# Designing a minibinder against an Rrf2 family regulator

The target is an Rrf2 family transcriptional regulator from a Planctomycetales bacterium.

Target sequence: MYREPTLFSQTVEYALRAVVYLAGRDARTGSISEIAKATRVTAPYLRKVLSPLRDAGIVQTRRGSGGGVSLDADPAKLTVLQVVEAIEPVPRIERCPLGIPGHTSLCPLHAQLDETLRGVRYALANTFVSSLVGNSGDDVLHCAFPSSS

Starting binder: NAEMSRLELSVFLYVIINAMEKINPASARKKKAELEEAVSGDEPDYKALFETLEKFAEENKVDFETNENGKIIFQAILEVELQIRLQEEREAQ

Computed backbone of the complex, before any changes:
Amino acid sequence: MYREPTLFSQTVEYALRAVVYLAGRDARTGSISEIAKATRVTAPYLRKVLSPLRDAGIVQTRRGSGGGVSLDADPAKLTVLQVVEAIEPVPRIERCPLGIPGHTSLCPLHAQLDETLRGVRYALANTFVSSLVGNSGDDVLHCAFPSSS
Amino acid sequence: NAEMSRLELSVFLYVIINAMEKINPASARKKKAELEEAVSGDEPDYKALFETLEKFAEENKVDFETNENGKIIFQAILEVELQIRLQEEREAQ
């Protein structure tokens, strides 16, 4: 059983893989089949991943025989944060969640969570897709959480 | 908000593991794999998280009142209890 800690949802991870793969190609384009094979994502799931990326203007998709995906955004200007937030927001914790007894302001836990989320957001906003070409999407998380654990 | 997103959960684990390491690094290393296992699936096993945190606190006699890292562990236990209730409520619908 493969058990690896993940920072993001599976959909975000697959979106990053797809975008980085496209960014590394000369024409920045690939068929659904090519992307699915290279990223190890099933074609049906890849289509689900590509929809929000298209809606955000990061990719374009073509229908029909020989249909494909192209990277619309310049990978030298496209941040990892933009890819992530096309799928799901990087949240803030500005108030104690309802239902935690005794909390009327941010407690030490939630203050640390919010500070860490701000750090993650900052690192993603300062990491460009072009800098990841030739590497896995896992390397993008290195800046927010040092790998020396 | 109600249930933690995957990102919130990942950050939650990072914060509590760091707090545990500052309390007792050797004990924290033993618990890390259990915590990561509990959250590895599509549905987090918050009951397993709760049990691991409670056991860590008991074994290390964690000071919940004056140690800043101990306060974090206490609050994490409360957060996990909340997540258990939210998950059970969603599943009961």

Every structure here is computed, and every verdict on binding comes from a predicted assessment of the interface, not a measurement.

## Round 1

Problem: Does N1Q/S10T help predicted binding, hurt it, or leave it unchanged?

Solution: It hurts, so the starting binder remains the current lead. On binder helix 1, S10 hydrogen-bonds to the backbone of target T6 and L7; threonine keeps only the T6 bond. Binder Y14 also loses target F145, while binder position 1 grazes target P97 either way. The lost contacts may explain the drop.

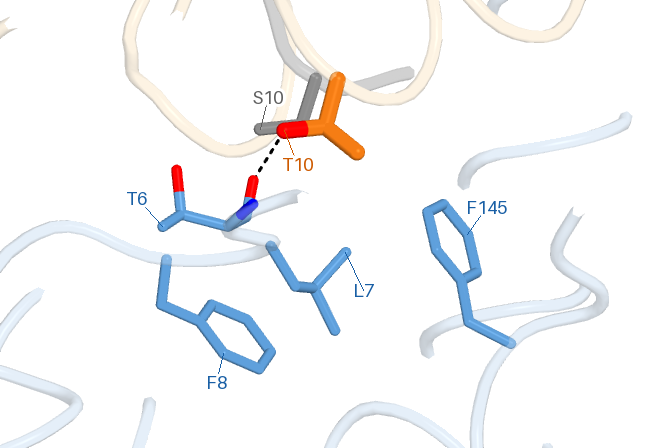
S10T beside target T6, L7, F8 and F145, with the old side chain gray, the new one orange and target residues blue. In every panel, a dashed line is a polar contact in that particular model; the text follows the consensus of the predictions, so the two can differ.

## Round 2

Problem: Which direction does predicted binding move with E36Y/E91A?

Solution: Upward, and both mutations carry forward. On binder helix 2, E36 packs against target P5, and tyrosine adds target Y2. Binder position 91 has no steady contact before or after, so the ring lying against this loop is the likelier, though unproven, cause.

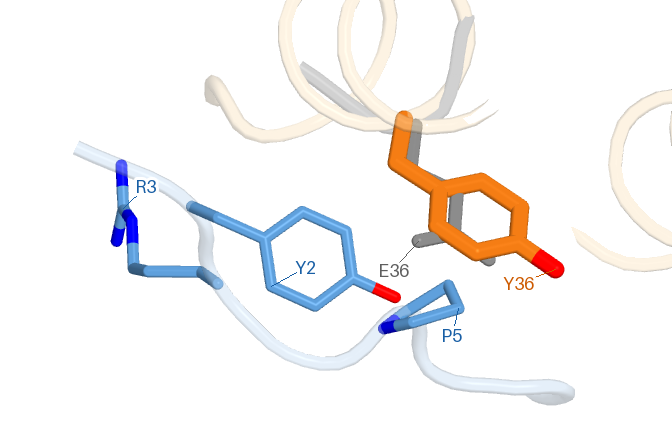
E36Y with target Y2, R3 and P5.

## Round 3

Problem: Would you estimate that L7I/L82R improves, impairs, or maintains binding?

Solution: It likely improves it, and this becomes the current lead. On binder helix 1, I7 keeps target F8 and gains E88 but gives up target L7, V90 and L117. On helix 4, R82 rests against target P97, which leucine only brushed. That closer contact may offset the losses.

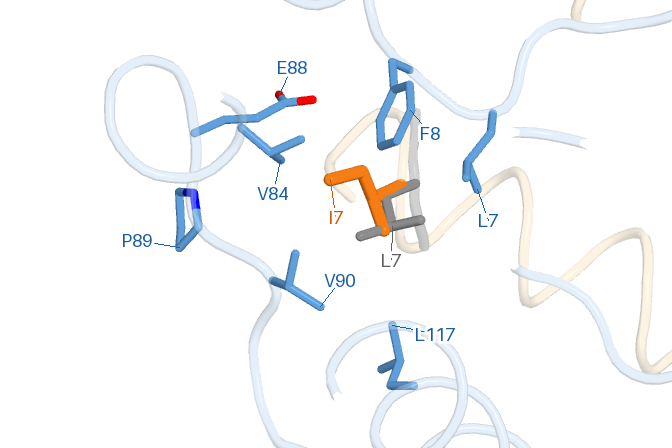
Binder L7I among target L7, F8, E88, V90 and L117.

## Round 4

Problem: With N67D/Q75H, is modelled binding tightened or loosened?

Solution: Seemingly neither, and the current lead stays. Binder loop position 67 makes no steady contact. On helix 4, H75 packs against target L98, C107, P108 and L109 as glutamine does, but loses the hydrogen bond to the L109 backbone. Binder A76 and E79 now meet target L109, perhaps compensating.

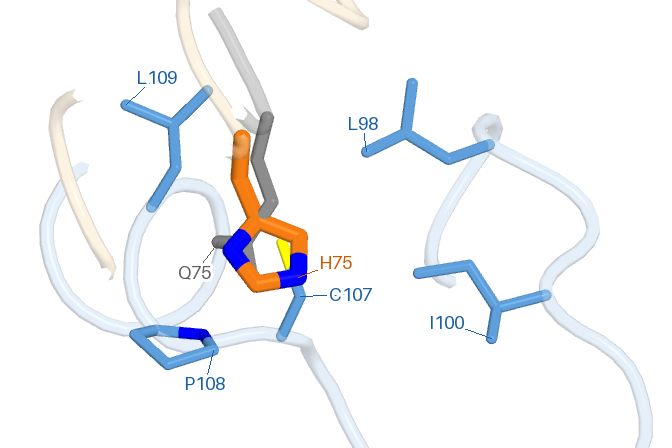
Q75H with target L98, C107, P108 and L109.

## Round 5

Problem: Is S10H/V11L a good idea or a bad one for binding?

Solution: A bad one: predicted affinity drops steeply, and neither mutation is kept. Binder H10 touches target T6 and L7 without serine's backbone hydrogen bonds. Binder L11 trades target L113 and F145 for L7 and V120. Nearby, binder F12 and Y14 lose contacts, suggesting that the larger side chains shift helix 1.

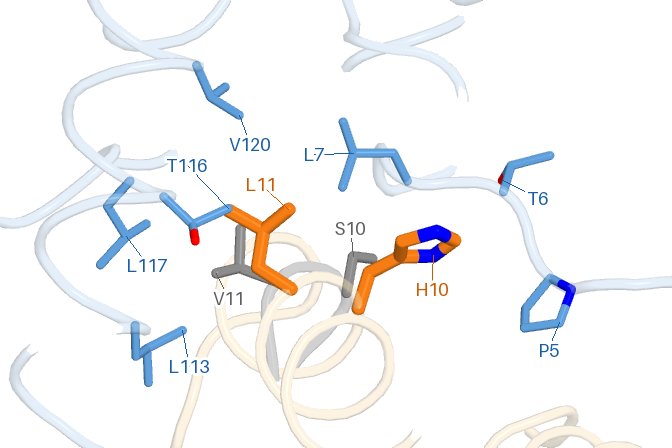
S10H/V11L near target T6, L7, L113, T116, L117 and V120.

## Round 6

Problem: What's the likely effect of V11I/Q75R?

Solution: A large predicted loss, so the current lead stands. Binder I11 retains target L113, T116 and L117 but loses F145. Binder R75 reaches target I100, giving up P108 and the L109 backbone bond. Histidine sheds that bond without apparent cost, so arginine's length and charge, or crowding at position 11, seem likelier causes.

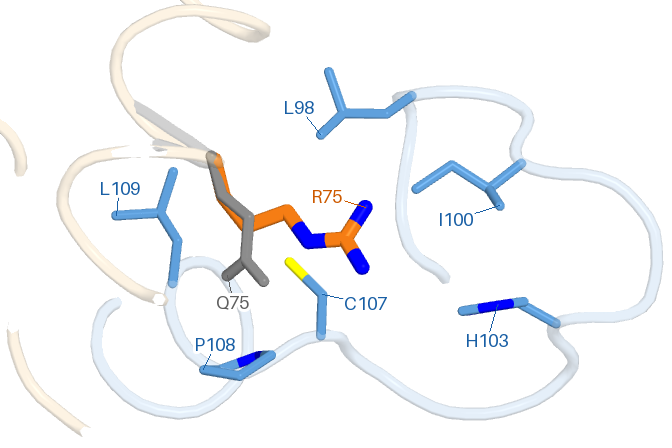
Q75R with target L98, I100, C107, P108 and L109.

## Round 7

Problem: How would you rate S10M/V15F/I72M/E79T: helpful, harmful, or neutral?

Solution: Very harmful in the prediction, and it is dropped. The mutations disturb both main contact helices: binder S10 bonds to the target's T6 and L7 backbone, V15 meets target Q112 and L113, I72 meets P108 and L109, and E79 bonds to H110. The variant has no reliable placement, so its contacts cannot reveal the cause.

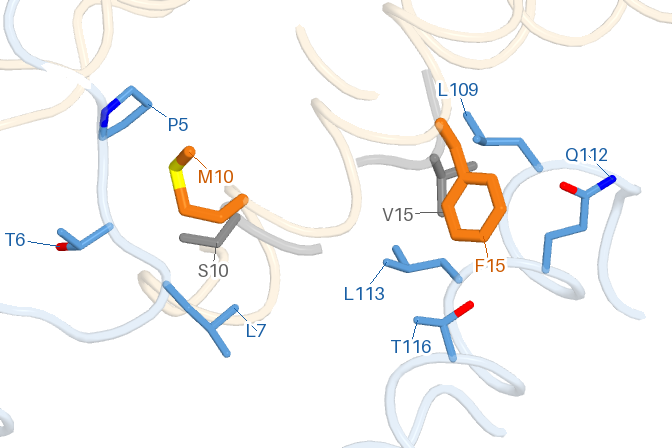
S10M/V15F near target T6, L7, Q112 and L113.

## Round 8

Problem: Which way does I16Q/Q75F/L78F/E79K move predicted binding?

Solution: Far downward, and nothing carries forward. Binder F75 loses target L98 and the L109 backbone bond, F78 also leaves L98, and R82 slips off target P97. Binder K79 still hydrogen-bonds to target H110, and position 16 still only skims L109. Helix 4 appears to lose its hold on the target's P97–L98 loop.

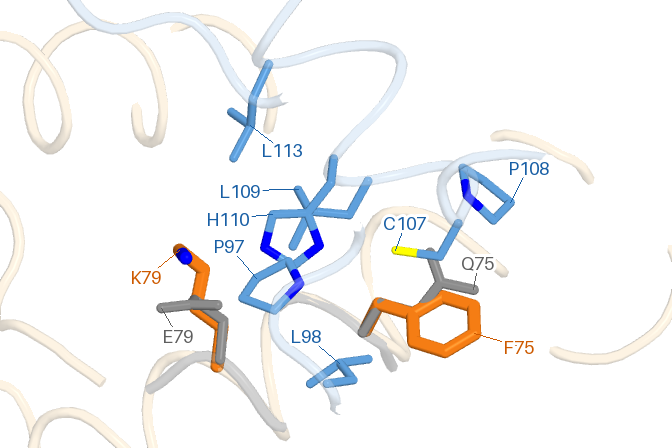
Q75F/E79K with target P97, L98, P108, L109 and H110.

## Round 9

Problem: Do you expect S10L/E79S to improve, impair, or maintain binding?

Solution: It likely impairs it severely, and the current lead is unchanged. No dependable complex emerges. Leucine cannot make binder S10's side-chain hydrogen bonds to the target backbone, and serine is probably too short to reach target H110 as binder E79 does. Either change could be responsible.

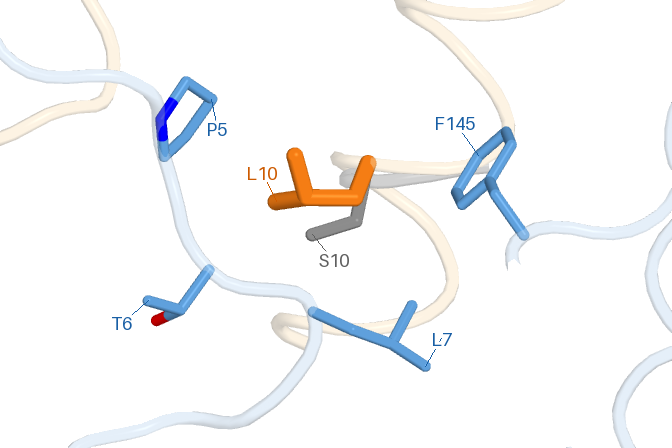
S10L beside target P5, T6 and L7.

## Round 10

Problem: Does R6D/F12L/E68L/E79R tighten or loosen modelled binding?

Solution: It loosens it greatly, by the look of it, and is discarded. In the current lead, binder R6 touches target F8 and S9, F12 covers L109 and L113, E68 meets P108, and E79 bonds to H110. The variant reverses two charges and removes an aromatic ring, but its position is too uncertain to separate those effects.

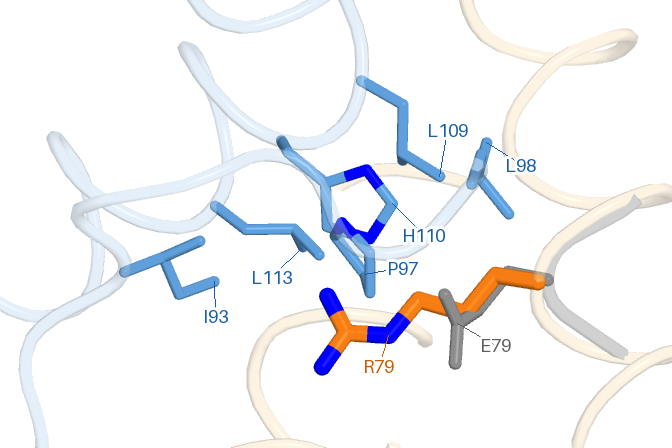
E79R, overlaid on the earlier design's pose, near target L98, L109 and H110.

## Round 11

Problem: What about N18K/R82N: good idea or bad idea?

Solution: Bad idea; predicted binding falls sharply, and the current lead holds. On binder helix 1, position 18 goes from no steady contact to a glancing one with target S148. Binder N82 loses arginine's packing against target P97. Reach may matter here, though the contacts hardly explain so large a fall.

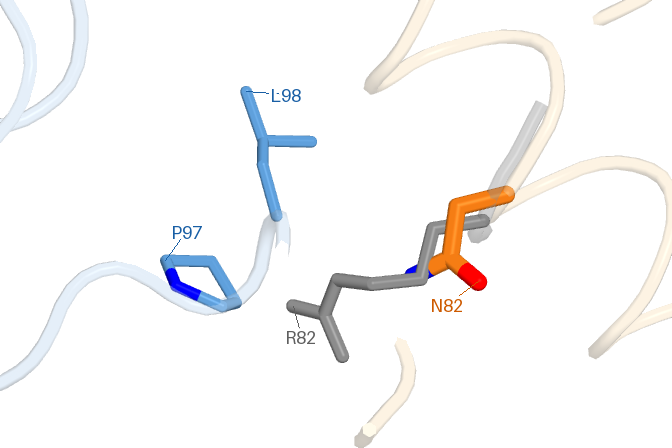
R82N with target P97 and L98.

## Round 12

Problem: What is V11I/I72V/Q75Y/A76V likely to do?

Solution: Likely a large loss in binding, so it is set aside. Binder I11 again loses target F145, and the shorter V72 withdraws from target P108 and L109. Binder Y75 adds target I100 but lacks the L109 backbone bond, while V76 presses closer to L109. Extra bulk in one place apparently cannot replace a close fit elsewhere.

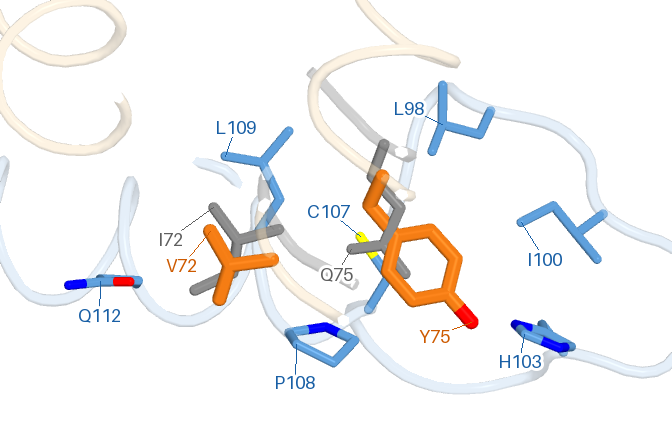
I72V/Q75Y with target L98, I100, P108, L109 and Q112.

## Round 13

Problem: Does I7R/Y36W help, hurt, or make no difference to predicted binding?

Solution: It hurts badly and is not kept. Binder I7 packs against target F8 and E88, and Y36 against E4 and P5; the variant finds no convincing arrangement. Arginine may bring charge into largely nonpolar surroundings, or tryptophan may be too broad for the loop.

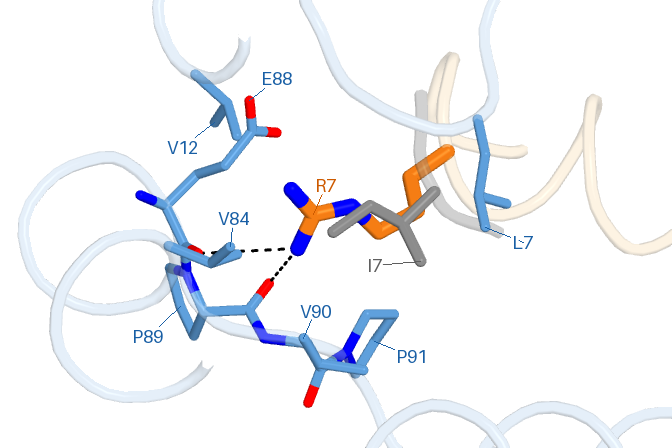
I7R among target L7, V84, E88, V90 and P91.

## Round 14

Problem: In which direction does S10T/Y14W/K71Q/Q75H take predicted binding?

Solution: Upward, and all four enter the current lead. Binder T10 bonds only to target T6's backbone but packs on both T6 and L7. W14 swaps target T116, F145 and a P146 backbone bond for L7. Q71 keeps target P108, and H75 repeats its round 4 pattern, with binder A76 and E79 meeting L109. Neither S10T nor Q75H accompanied a gain before, which points tentatively to Y14W, K71Q or the combination.

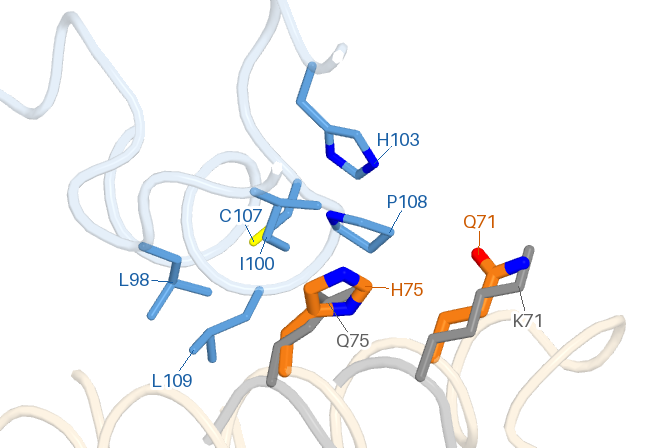
K71Q/Q75H with target L98, C107, P108 and L109.

## Round 15

Problem: What is your estimate for Y36R/L78I: improved, impaired, or maintained binding?

Solution: Likely impaired, and the current lead stays. Binder R36 keeps target P5 but loses Y2 and E4, while I78 touches target L98 as leucine does. A new salt bridge from binder E37 to target R3 does not rescue the variant. Tyrosine's flat ring may suit this loop better.

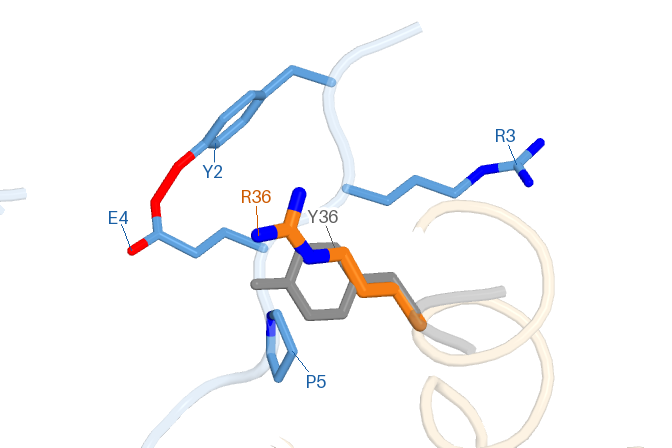
Y36R with target Y2, R3, E4 and P5.

## Round 16

Problem: With I7F/T10I, does the modelled binder hold more tightly or more loosely?

Solution: More tightly, by the look of it, and both carry forward. Binder F7 keeps target L7 and F8 and extends to V84, E88, P89, V90 and P91. Binder I10 gives up its hydrogen bond and packs on target P5 and L7. Binder R6 now bonds to the T6 backbone, and W14 gains target T116 and V120. Broader nonpolar packing plausibly drives the gain.

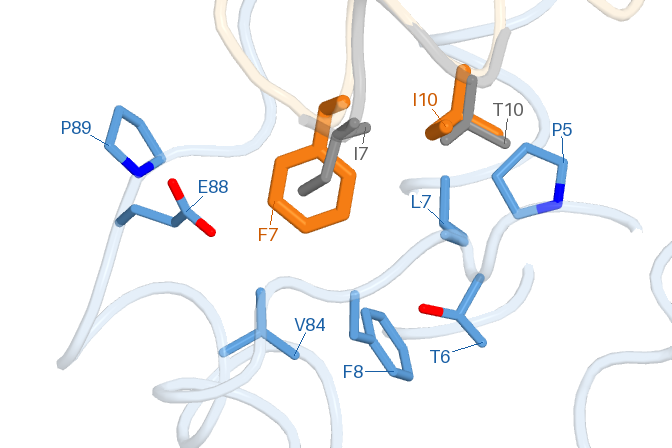
I7F/T10I among target P5, L7, F8, V84, E88 and P89.

## Round 17

Problem: Is L13K/L78I a good or a bad idea for binding?

Solution: Bad; predicted affinity drops a long way, and both are dropped. On binder helix 1, K13 sits closer to target P5 than leucine does, while Y36 loses target R3. Binder I78 still meets target L98. These modest shifts explain little, although L78I has now appeared in two weaker variants.

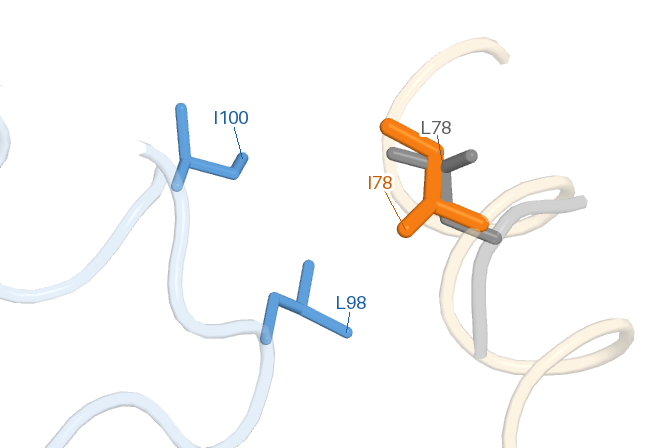
L78I beside target L98 and I100.

## Round 18

Problem: What effect is I10V/I16H likely to have?

Solution: Likely a large loss in binding, leaving the current lead in place. Binder V10 keeps target L7 but no longer reaches P5, and H16 loses isoleucine's faint contact with target L109. Binder F7 also loses target P89 and P91, and F12 loses L113, suggesting that helix 1 sits less snugly.

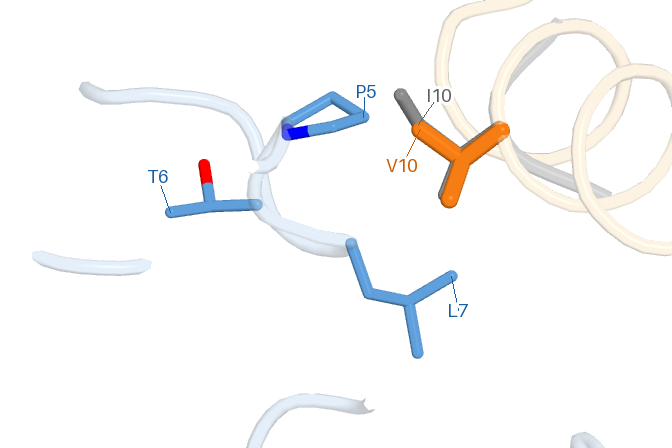
I10V with target P5, T6 and L7.

## What this target wants

The best design comes from round 16 and differs from the start by L7F/S10I/Y14W/E36Y/K71Q/Q75H/L82R/E91A. Its predicted binding is far better, and its interface is modelled with confidence.

Final binder: NAEMSRFELIVFLWVIINAMEKINPASARKKKAELYEAVSGDEPDYKALFETLEKFAEENKVDFETNENGQIIFHAILEVERQIRLQEERAAQ

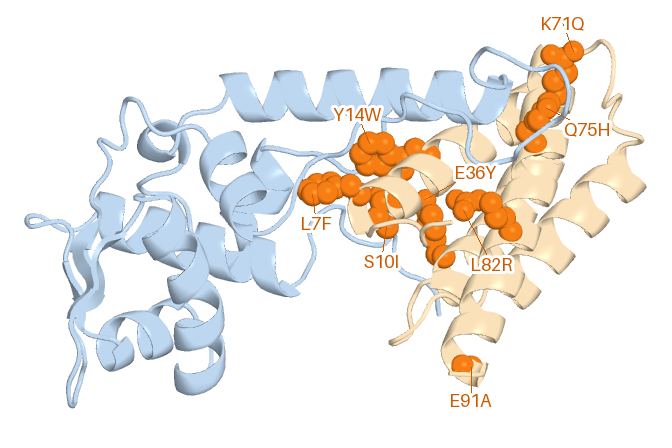
The final complex, with the target pale blue, the binder pale orange and side chains that differ from the start as orange spheres.

The predictions favor a nonpolar face on binder helix 1. F7 spans target L7, F8, V84 and the E88–P91 loop, I10 meets P5 and L7, and V11, F12, W14 and V15 cover the target helix running from L109 to V120. On binder helix 2, they favor tyrosine at 36 against target Y2–P5.

On binder helix 4, they favor I72 against target P108 and L109, a medium-sized polar residue at 75, leucine at 78 against L98, glutamate at 79 bonding to H110, and a long arginine at 82 reaching P97.

Because mutations always come in groups, the warnings are tentative. The predictions disfavor enlarging binder V11, placing arginine, phenylalanine or tyrosine at 75, making I16 polar, and replacing Y36, L78 or E79. Position 10 seems sensitive to shape: serine, threonine and isoleucine all appear in leads, whereas histidine, methionine, leucine and valine appear only in variants predicted to bind far more weakly.